User: What is the target, and where does the binder sit on it?

Expert: The target is the tellurite resistance protein TerB from Rhizobium sp. RU36D, possibly just one domain of it. The site is a helical surface with nonpolar patches and exposed arginines, beside the loop that ends the chain. The structures and binding changes discussed here are all computed predictions, not laboratory measurements.

User: This is the target sequence: MLAIVRDEAAILASVSRSDGIMKPVETSAMLDYLLWRIERHGIYPTDDEAENIRRYLERLRPGPDAIDRAVRNLGNLDHRTLARMFGACVAVMDADGVRRREERNLINSLAVELTGVSLF

The starting design, a 69-residue minibinder, is: NKMTNEEVKEEVKKMFKELKEKGLSPKEIYKTLKKYFSKKGTPDWIVYLYLIVAIAGDKINPEDFDIFD

Modelled complex:
């Protein structure tokens, strides 16, 4: 089930870590989106499986190659699914009530690359 | 005659705030925006994108994303 969302997890983790430490509220925002994506594939994670995904996210440190691969693969997603992912990116950025320039710029750059449209 | 993406972005943000203040749900807001922007020639996915971003920025629960159809 992690293979389904590997690329999206890499994108979300890179947003969360762009300003330093991944906060629990950011992890929860990422998990909510990823569980939604998994469930749309007809897979319904148990509570233990969801917790394993949370622990995966907390340890995830995507490198440039993982990000490049994610961007290539996510270009194949439909625009509505991409919009949902960018909604999750914004939720991660806003999770602590402070919108940071580094996160905003990264999300915007990804949106232009994946959709051709700037968010901010 | 066709709105630029920047003009669409600003109009979606404005309309989202107005319709939310009137008590409309995210689903009702999307239906209203869809009707409005279809007359303007804006692709539906761009309207959807800017609405999703506005909803997320207002800290609405991601579960509401499933009600946009």
């Amino acid at each position: 089930m992690l293979a389904i969302v590997r690329d999206e997890a890499a994108i979300l983790a890179s947003v969360s870590r762009s300003d330093g430490i991944m906060k629990p509220v950011e992890t929860s925002a990422m998990l909510d989106y990823l569980l939604w994506r998994i469930e749309r594939h007809g897979i319904y994670p148990t509570d233990d499986e969801a917790e394993n995904i949370r622990r995966y996210l907390e340890r995830l440190r995507p490198g440039p190659d993982a990000i490049d691969r994610a961007v290539r693969n996510l270009g194949n997603l439909d625009h509505r699914t991409l919009a949902r992912m960018f909604g999750a990116c914004v939720a991660v950025m806003d999770a602590d009530g402070v919108r940071r320039r580094e996160e905003r710029n990264l999300i915007n750059s990804l949106a232009v690359e994946l959709t051709g449209v700037s968010l901010f | 005659n066709k709105m630029t993406n920047e003009e669409v972005k600003e109009e979606v943000k404005k309309m989202f705030k107005e319709l939310k203040e009137k008590g409309l749900s995210p689903k009702e807001i999307y239906k209203t925006l869809k009707k409005y922007f279809s007359k303007k020639g804006t692709p539906d996915w761009i309207v959807y994108l800017y609405l999703i971003v506005a909803i997320a920025g207002d800290k609405i629960n991601p579960e509401d994303f499933d009600i946009f159809d």

How do they meet?

Expert: The binder's third helix lies across target Ala83, Gly87, Val90, Val117 and Leu119, while binder Tyr30 and Asp66 engage target Arg80 and Arg84. This design is the first reference, meaning the best so far, on which each step is built and against which it is judged.

User: What does Lys9Arg do in the binder's first helix?

Expert: The modelled interaction gets stronger. Lys9 only grazes target Leu119 and Phe120, whereas arginine rests against Phe120 and hydrogen-bonds to its backbone. Its long reach and flat, charged tip probably suit this aromatic chain end. Arg9 joins the reference.

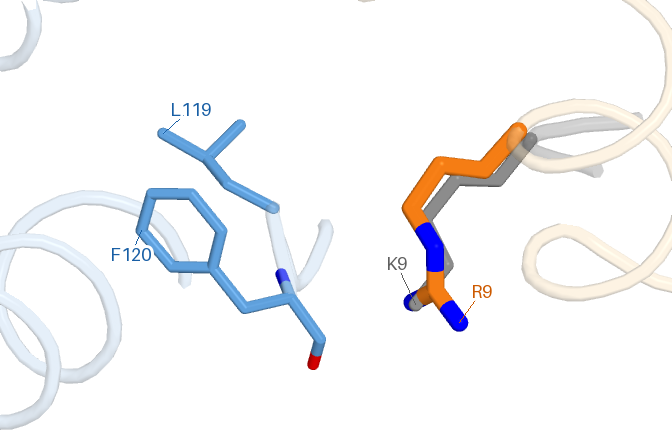
Lys9Arg near target Leu119 and Phe120, with the old side chain gray, the new one orange and target residues blue. In every panel, a dashed line is a polar contact in that particular model; the description keeps to bonds found in a majority of the models.

User: And Ala56Thr, in the third helix?

Expert: Predicted binding is reduced, so alanine stays. Ala56 fits against target Gly87 and Val90, while threonine touches Val90 and Ala91 instead. A branched, polar side chain may be too bulky to approach the glycine closely.

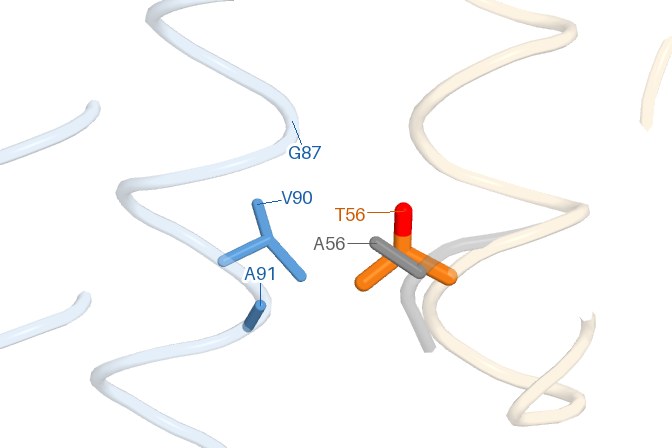
Ala56Thr with target Gly87, Val90 and Ala91.

User: What about Arg9Val?

Expert: It is predicted to bind worse and is dropped. Valine contacts target Leu119 but gives up arginine's hold on Phe120. The binder shifts, bringing its Glu6 against Phe120 but breaking the hydrogen bond from its Tyr50 to the target's Ser118 backbone.

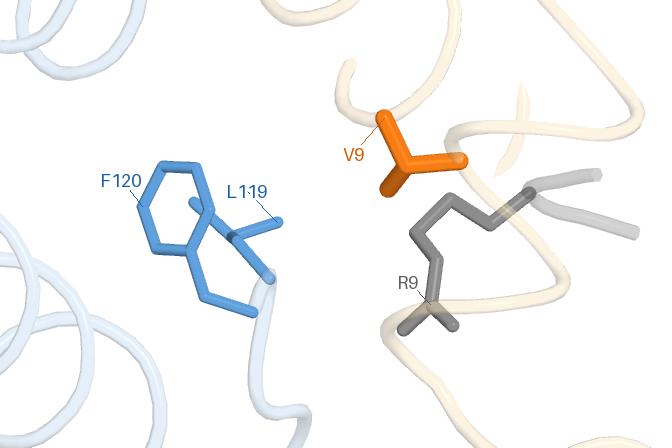
Arg9Val beside target Leu119 and Phe120.

User: How does Tyr30Arg fare in the second helix?

Expert: The swap is predicted to be harmful, and tyrosine remains. Tyr30 hydrogen-bonds to target Arg80, whereas arginine finds no lasting partner, plausibly because the positive charges repel. Binder Tyr48 also loses contact with target Arg80 and Ala83.

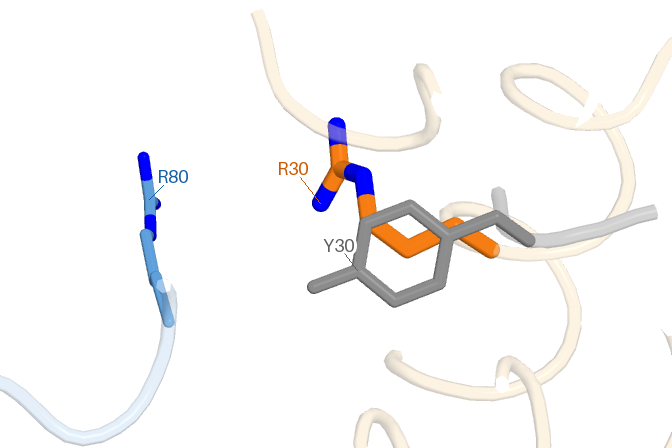
Tyr30Arg next to target Arg80.

User: Next comes Tyr30Leu/Asp44Arg/Lys59Tyr/Phe65Glu.

Expert: Predicted binding is much weaker, with no reliable placement of the binder, so none of these carries forward. In the reference, Tyr30 hydrogen-bonds to target Arg80 and Asp44 forms a salt bridge with it. Lys59 bonds to the backbone of target Asp94, and Phe65 lies against target Arg84. Reversing a charge beside Arg80 looks costly, but the blame cannot be assigned to one swap.

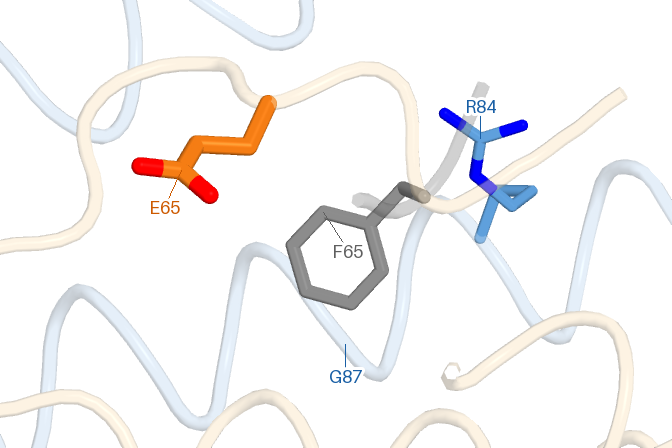
Phe65Glu overlaid on the reference pose, with target Arg84 and Gly87.

User: What happens with Pro26Leu/Trp45Lys/Gly57Ala?

Expert: Predicted binding is improved, and this becomes the reference. Position 26 stays off the interface, and position 57 still only brushes target Val90, Asp94 and Arg99. Lys45 keeps tryptophan's contact with target His79 but releases Thr115 and Val117, which binder Leu49 and Asn5 respectively pick up. Alanine may also steady the third helix, though no swap is tested alone.

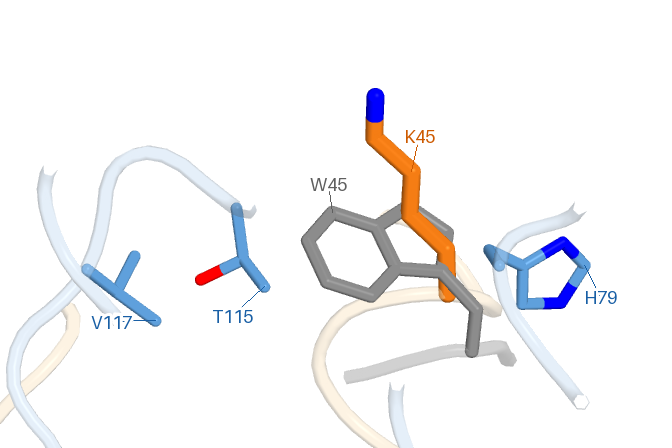
Trp45Lys with target His79, Thr115 and Val117.

User: What does Glu63Leu do in the binder's tail?

Expert: Predicted binding is essentially unchanged, so the reference stands. Glu63 has no persistent partner, while leucine reaches target Tyr33 and Trp36. The added nonpolar contact brings no evident benefit.

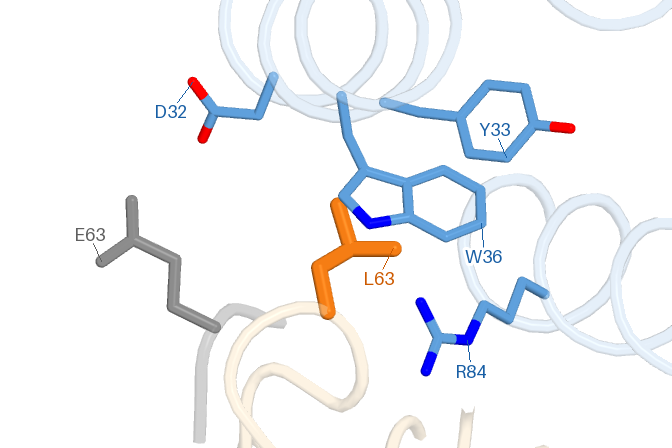
Glu63Leu with target Asp32, Tyr33, Trp36 and Arg84.

User: And Ile52Val, back in the third helix?

Expert: It is predicted to be harmless, but with no clear gain, isoleucine stays. Both side chains sit against target Ala83, so isoleucine's extra carbon seems dispensable.

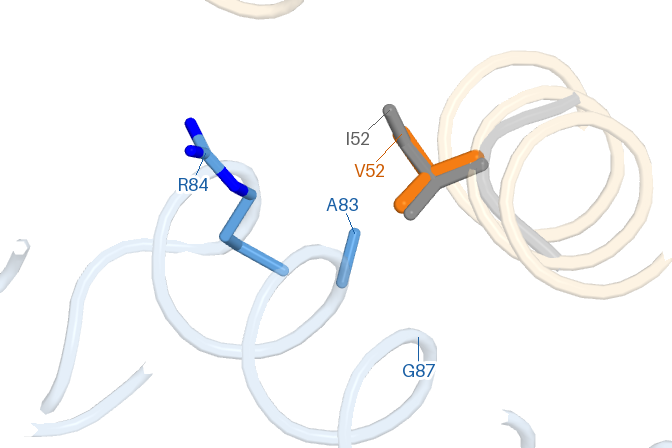
Ile52Val near target Ala83, Arg84 and Gly87.

User: How about Asn5Ser/Arg9Ile/Pro62Asp/Phe68Lys?

Expert: The modelled interaction gets far weaker, the binding position becomes uncertain, and the set is discarded. In the reference, Asn5 contacts target Val117 and Arg9 covers Leu119 and Phe120, while Pro62 and Phe68 skim target Arg84 and Arg80. Losing Arg9 may contribute, as the valine result suggests, but the other swaps could matter too.

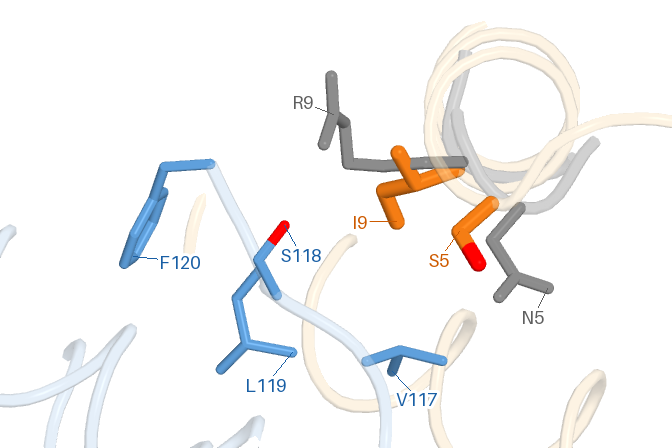
Arg9Ile and Asn5Ser overlaid on the reference pose, with target Val117, Ser118, Leu119 and Phe120.

User: What comes of Lys13Gln/Pro62Ile/Asp64Lys/Ile67Thr?

Expert: This variant is predicted to bind better and takes over as the reference. Ile62 leans on target Arg84, which proline hardly reached. Lys64 and Thr67 come just within reach of target Asp32 and Arg84 respectively, while position 13 remains uninvolved. Elsewhere, binder Asp44 forms a salt bridge to Arg80, Tyr48 hydrogen-bonds to Arg84, and Asn61 to Asp32. The tail may be seated better, but the credit belongs to the group.

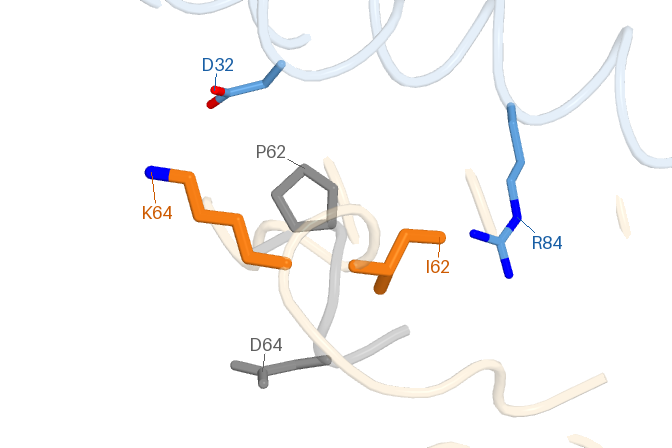
Pro62Ile and Asp64Lys with target Asp32 and Arg84.

User: Now take Arg9Val/Leu49Tyr/Ala57Gly/Asp69Trp.

Expert: Predicted binding is sharply reduced, with no dependable model of the complex, so the reference holds. Leu49 sits among target Ala83, Thr115 and Leu119, where tyrosine may not fit. Asp69 forms salt bridges with target Arg80 and Arg84, which tryptophan's side chain cannot do. Arg9, the partner of target Phe120, is also removed, and glycine may loosen the helix end. Their separate effects are unknown.

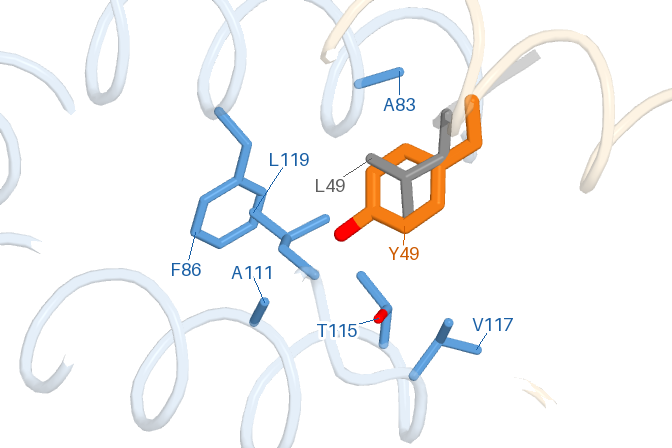
Leu49Tyr with target Ala83, Phe86, Ala111, Thr115, Val117 and Leu119.

User: What does Val53Leu do in the third helix?

Expert: It is predicted to bind much worse, so valine is kept. Leucine retains the contact with target Leu119 and adds Phe86. Binder Asp66 gains a salt bridge to target Arg84, but Asp44, Tyr48 and Tyr50 lose their links to target Arg80, Arg84 and Val117 respectively. The larger side chain probably wedges the helix out of its seat.

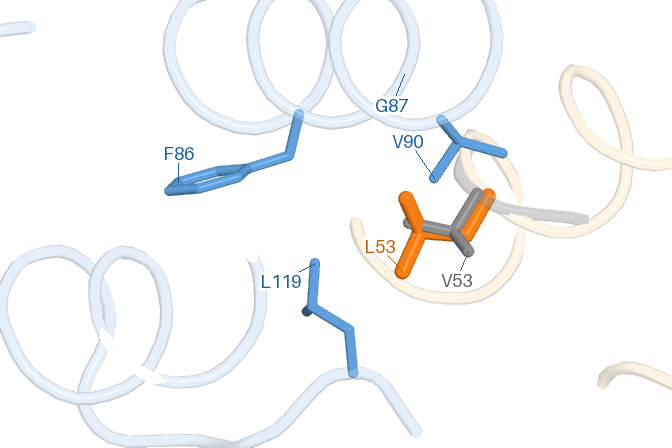
Val53Leu among target Phe86, Gly87, Val90 and Leu119.

User: And Arg9His/Lys34Gln/Ile62Leu?

Expert: Predicted binding is weaker, and the set is left behind. Gln34 removes a positive charge near target Arg80, which ought to help. However, His9 loses target Phe120 and only grazes Leu119. Leu62 moves from lying against target Arg84 to touching Gly87, with a backbone hydrogen bond to Arg84. The bonds from binder Tyr48 to Arg84 and Asn61 to Asp32 also disappear. No single cause is isolated.

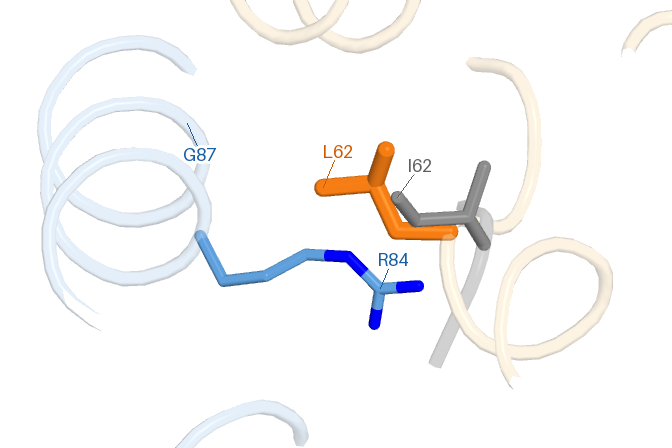
Ile62Leu beside target Arg84 and Gly87.

User: What about Tyr50Phe, in the third helix?

Expert: The modelled interaction stays about the same, and tyrosine is retained. Phenylalanine preserves the contacts with target Val117 and Leu119 but cannot hydrogen-bond to the Ser118 backbone. Binder Arg9 takes up that bond, which may compensate.

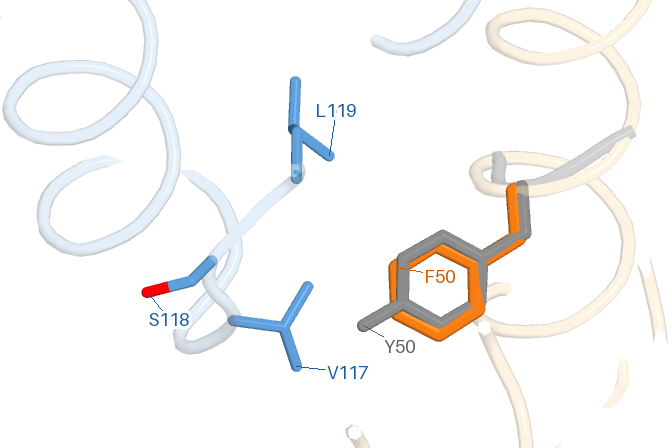
Tyr50Phe with target Val117, Ser118 and Leu119.

User: How does Glu63Leu behave on the current reference?

Expert: Again it is predicted to be harmless without helping, and it is not adopted. Glu63 now touches target Tyr33 and Trp36 itself. Leucine keeps those contacts and adds target Asp32, but binder Asn61 loses its hydrogen bond there, so the changes may cancel.

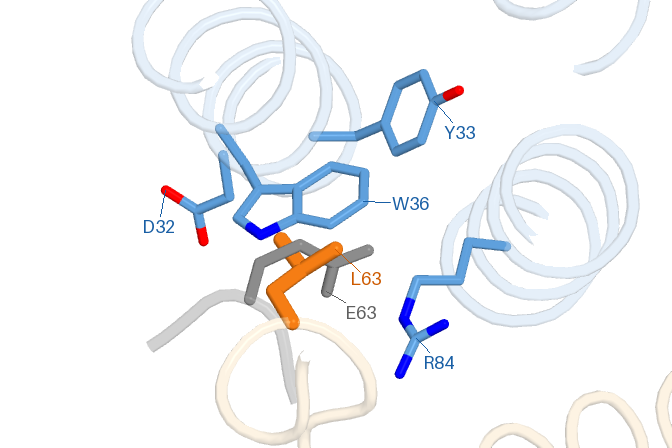
Glu63Leu near target Asp32, Tyr33, Trp36 and Arg84.

User: What happens with Tyr50Pro/Ile62Val/Thr67Gln/Phe68Met?

Expert: The combination is predicted to be very harmful, leaving no trustworthy binding arrangement, and it is dropped. Proline removes the ring that covers target Val117 and Leu119 and could kink the third helix. That makes it the likeliest cause, although the other swaps all alter residues at or near target Arg84.

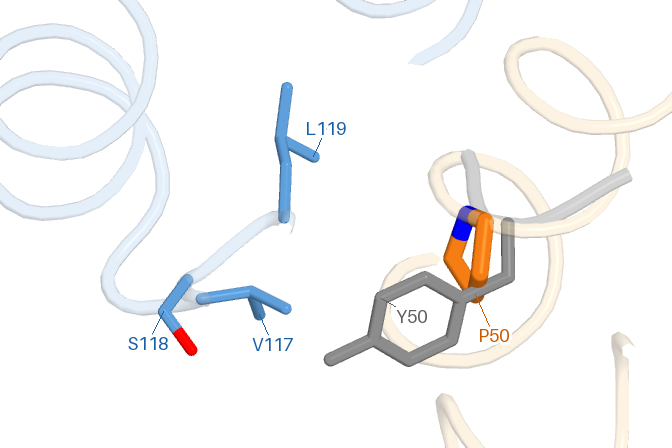
Tyr50Pro overlaid on the reference pose, with target Val117, Ser118 and Leu119.

User: Which design is best overall?

Expert: It is the one carrying Lys9Arg, Pro26Leu/Trp45Lys/Gly57Ala and Lys13Gln/Pro62Ile/Asp64Lys/Ile67Thr. It is predicted to bind far better than the start, with a confidently modelled interface.

Its sequence is: NKMTNEEVREEVQKMFKELKEKGLSLKEIYKTLKKYFSKKGTPDKIVYLYLIVAIAADKINIEKFDTFD

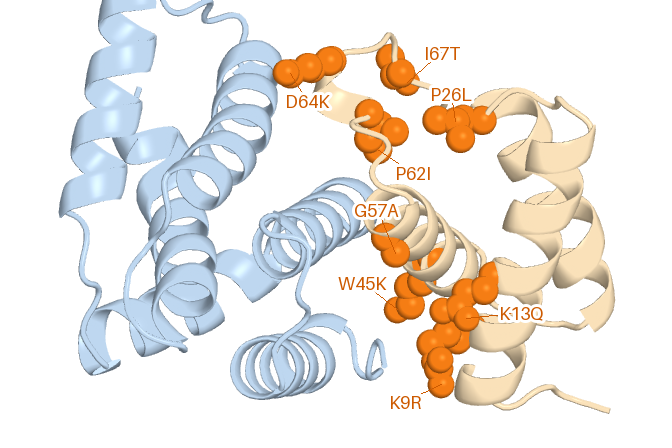
The whole final complex, with the target pale blue, the binder pale orange and side chains that differ from the start as orange spheres.

User: So what does this target want from a binder?

Expert: The predictions favor a closely fitted, nonpolar third helix. That means a small residue at binder position 56 against target Gly87 and Val90, valine at 53 against Leu119, and isoleucine or valine at 52 against Ala83. Leu49 completes this face, and either tyrosine or phenylalanine at 50 covers target Val117 and Leu119.

At the edges, they favor arginine at binder position 9 to reach target Phe120. They also favor acidic or hydrogen-bonding partners for target Arg80 and Arg84, supplied by Tyr30, Asp44, Tyr48 and Asp69, with Ile62 alongside. Only Tyr30 among these is tested alone.

They argue against extra bulk at 53 or 56, a shorter side chain at 9, arginine at 30 facing target Arg80 and, less certainly, proline within the third helix.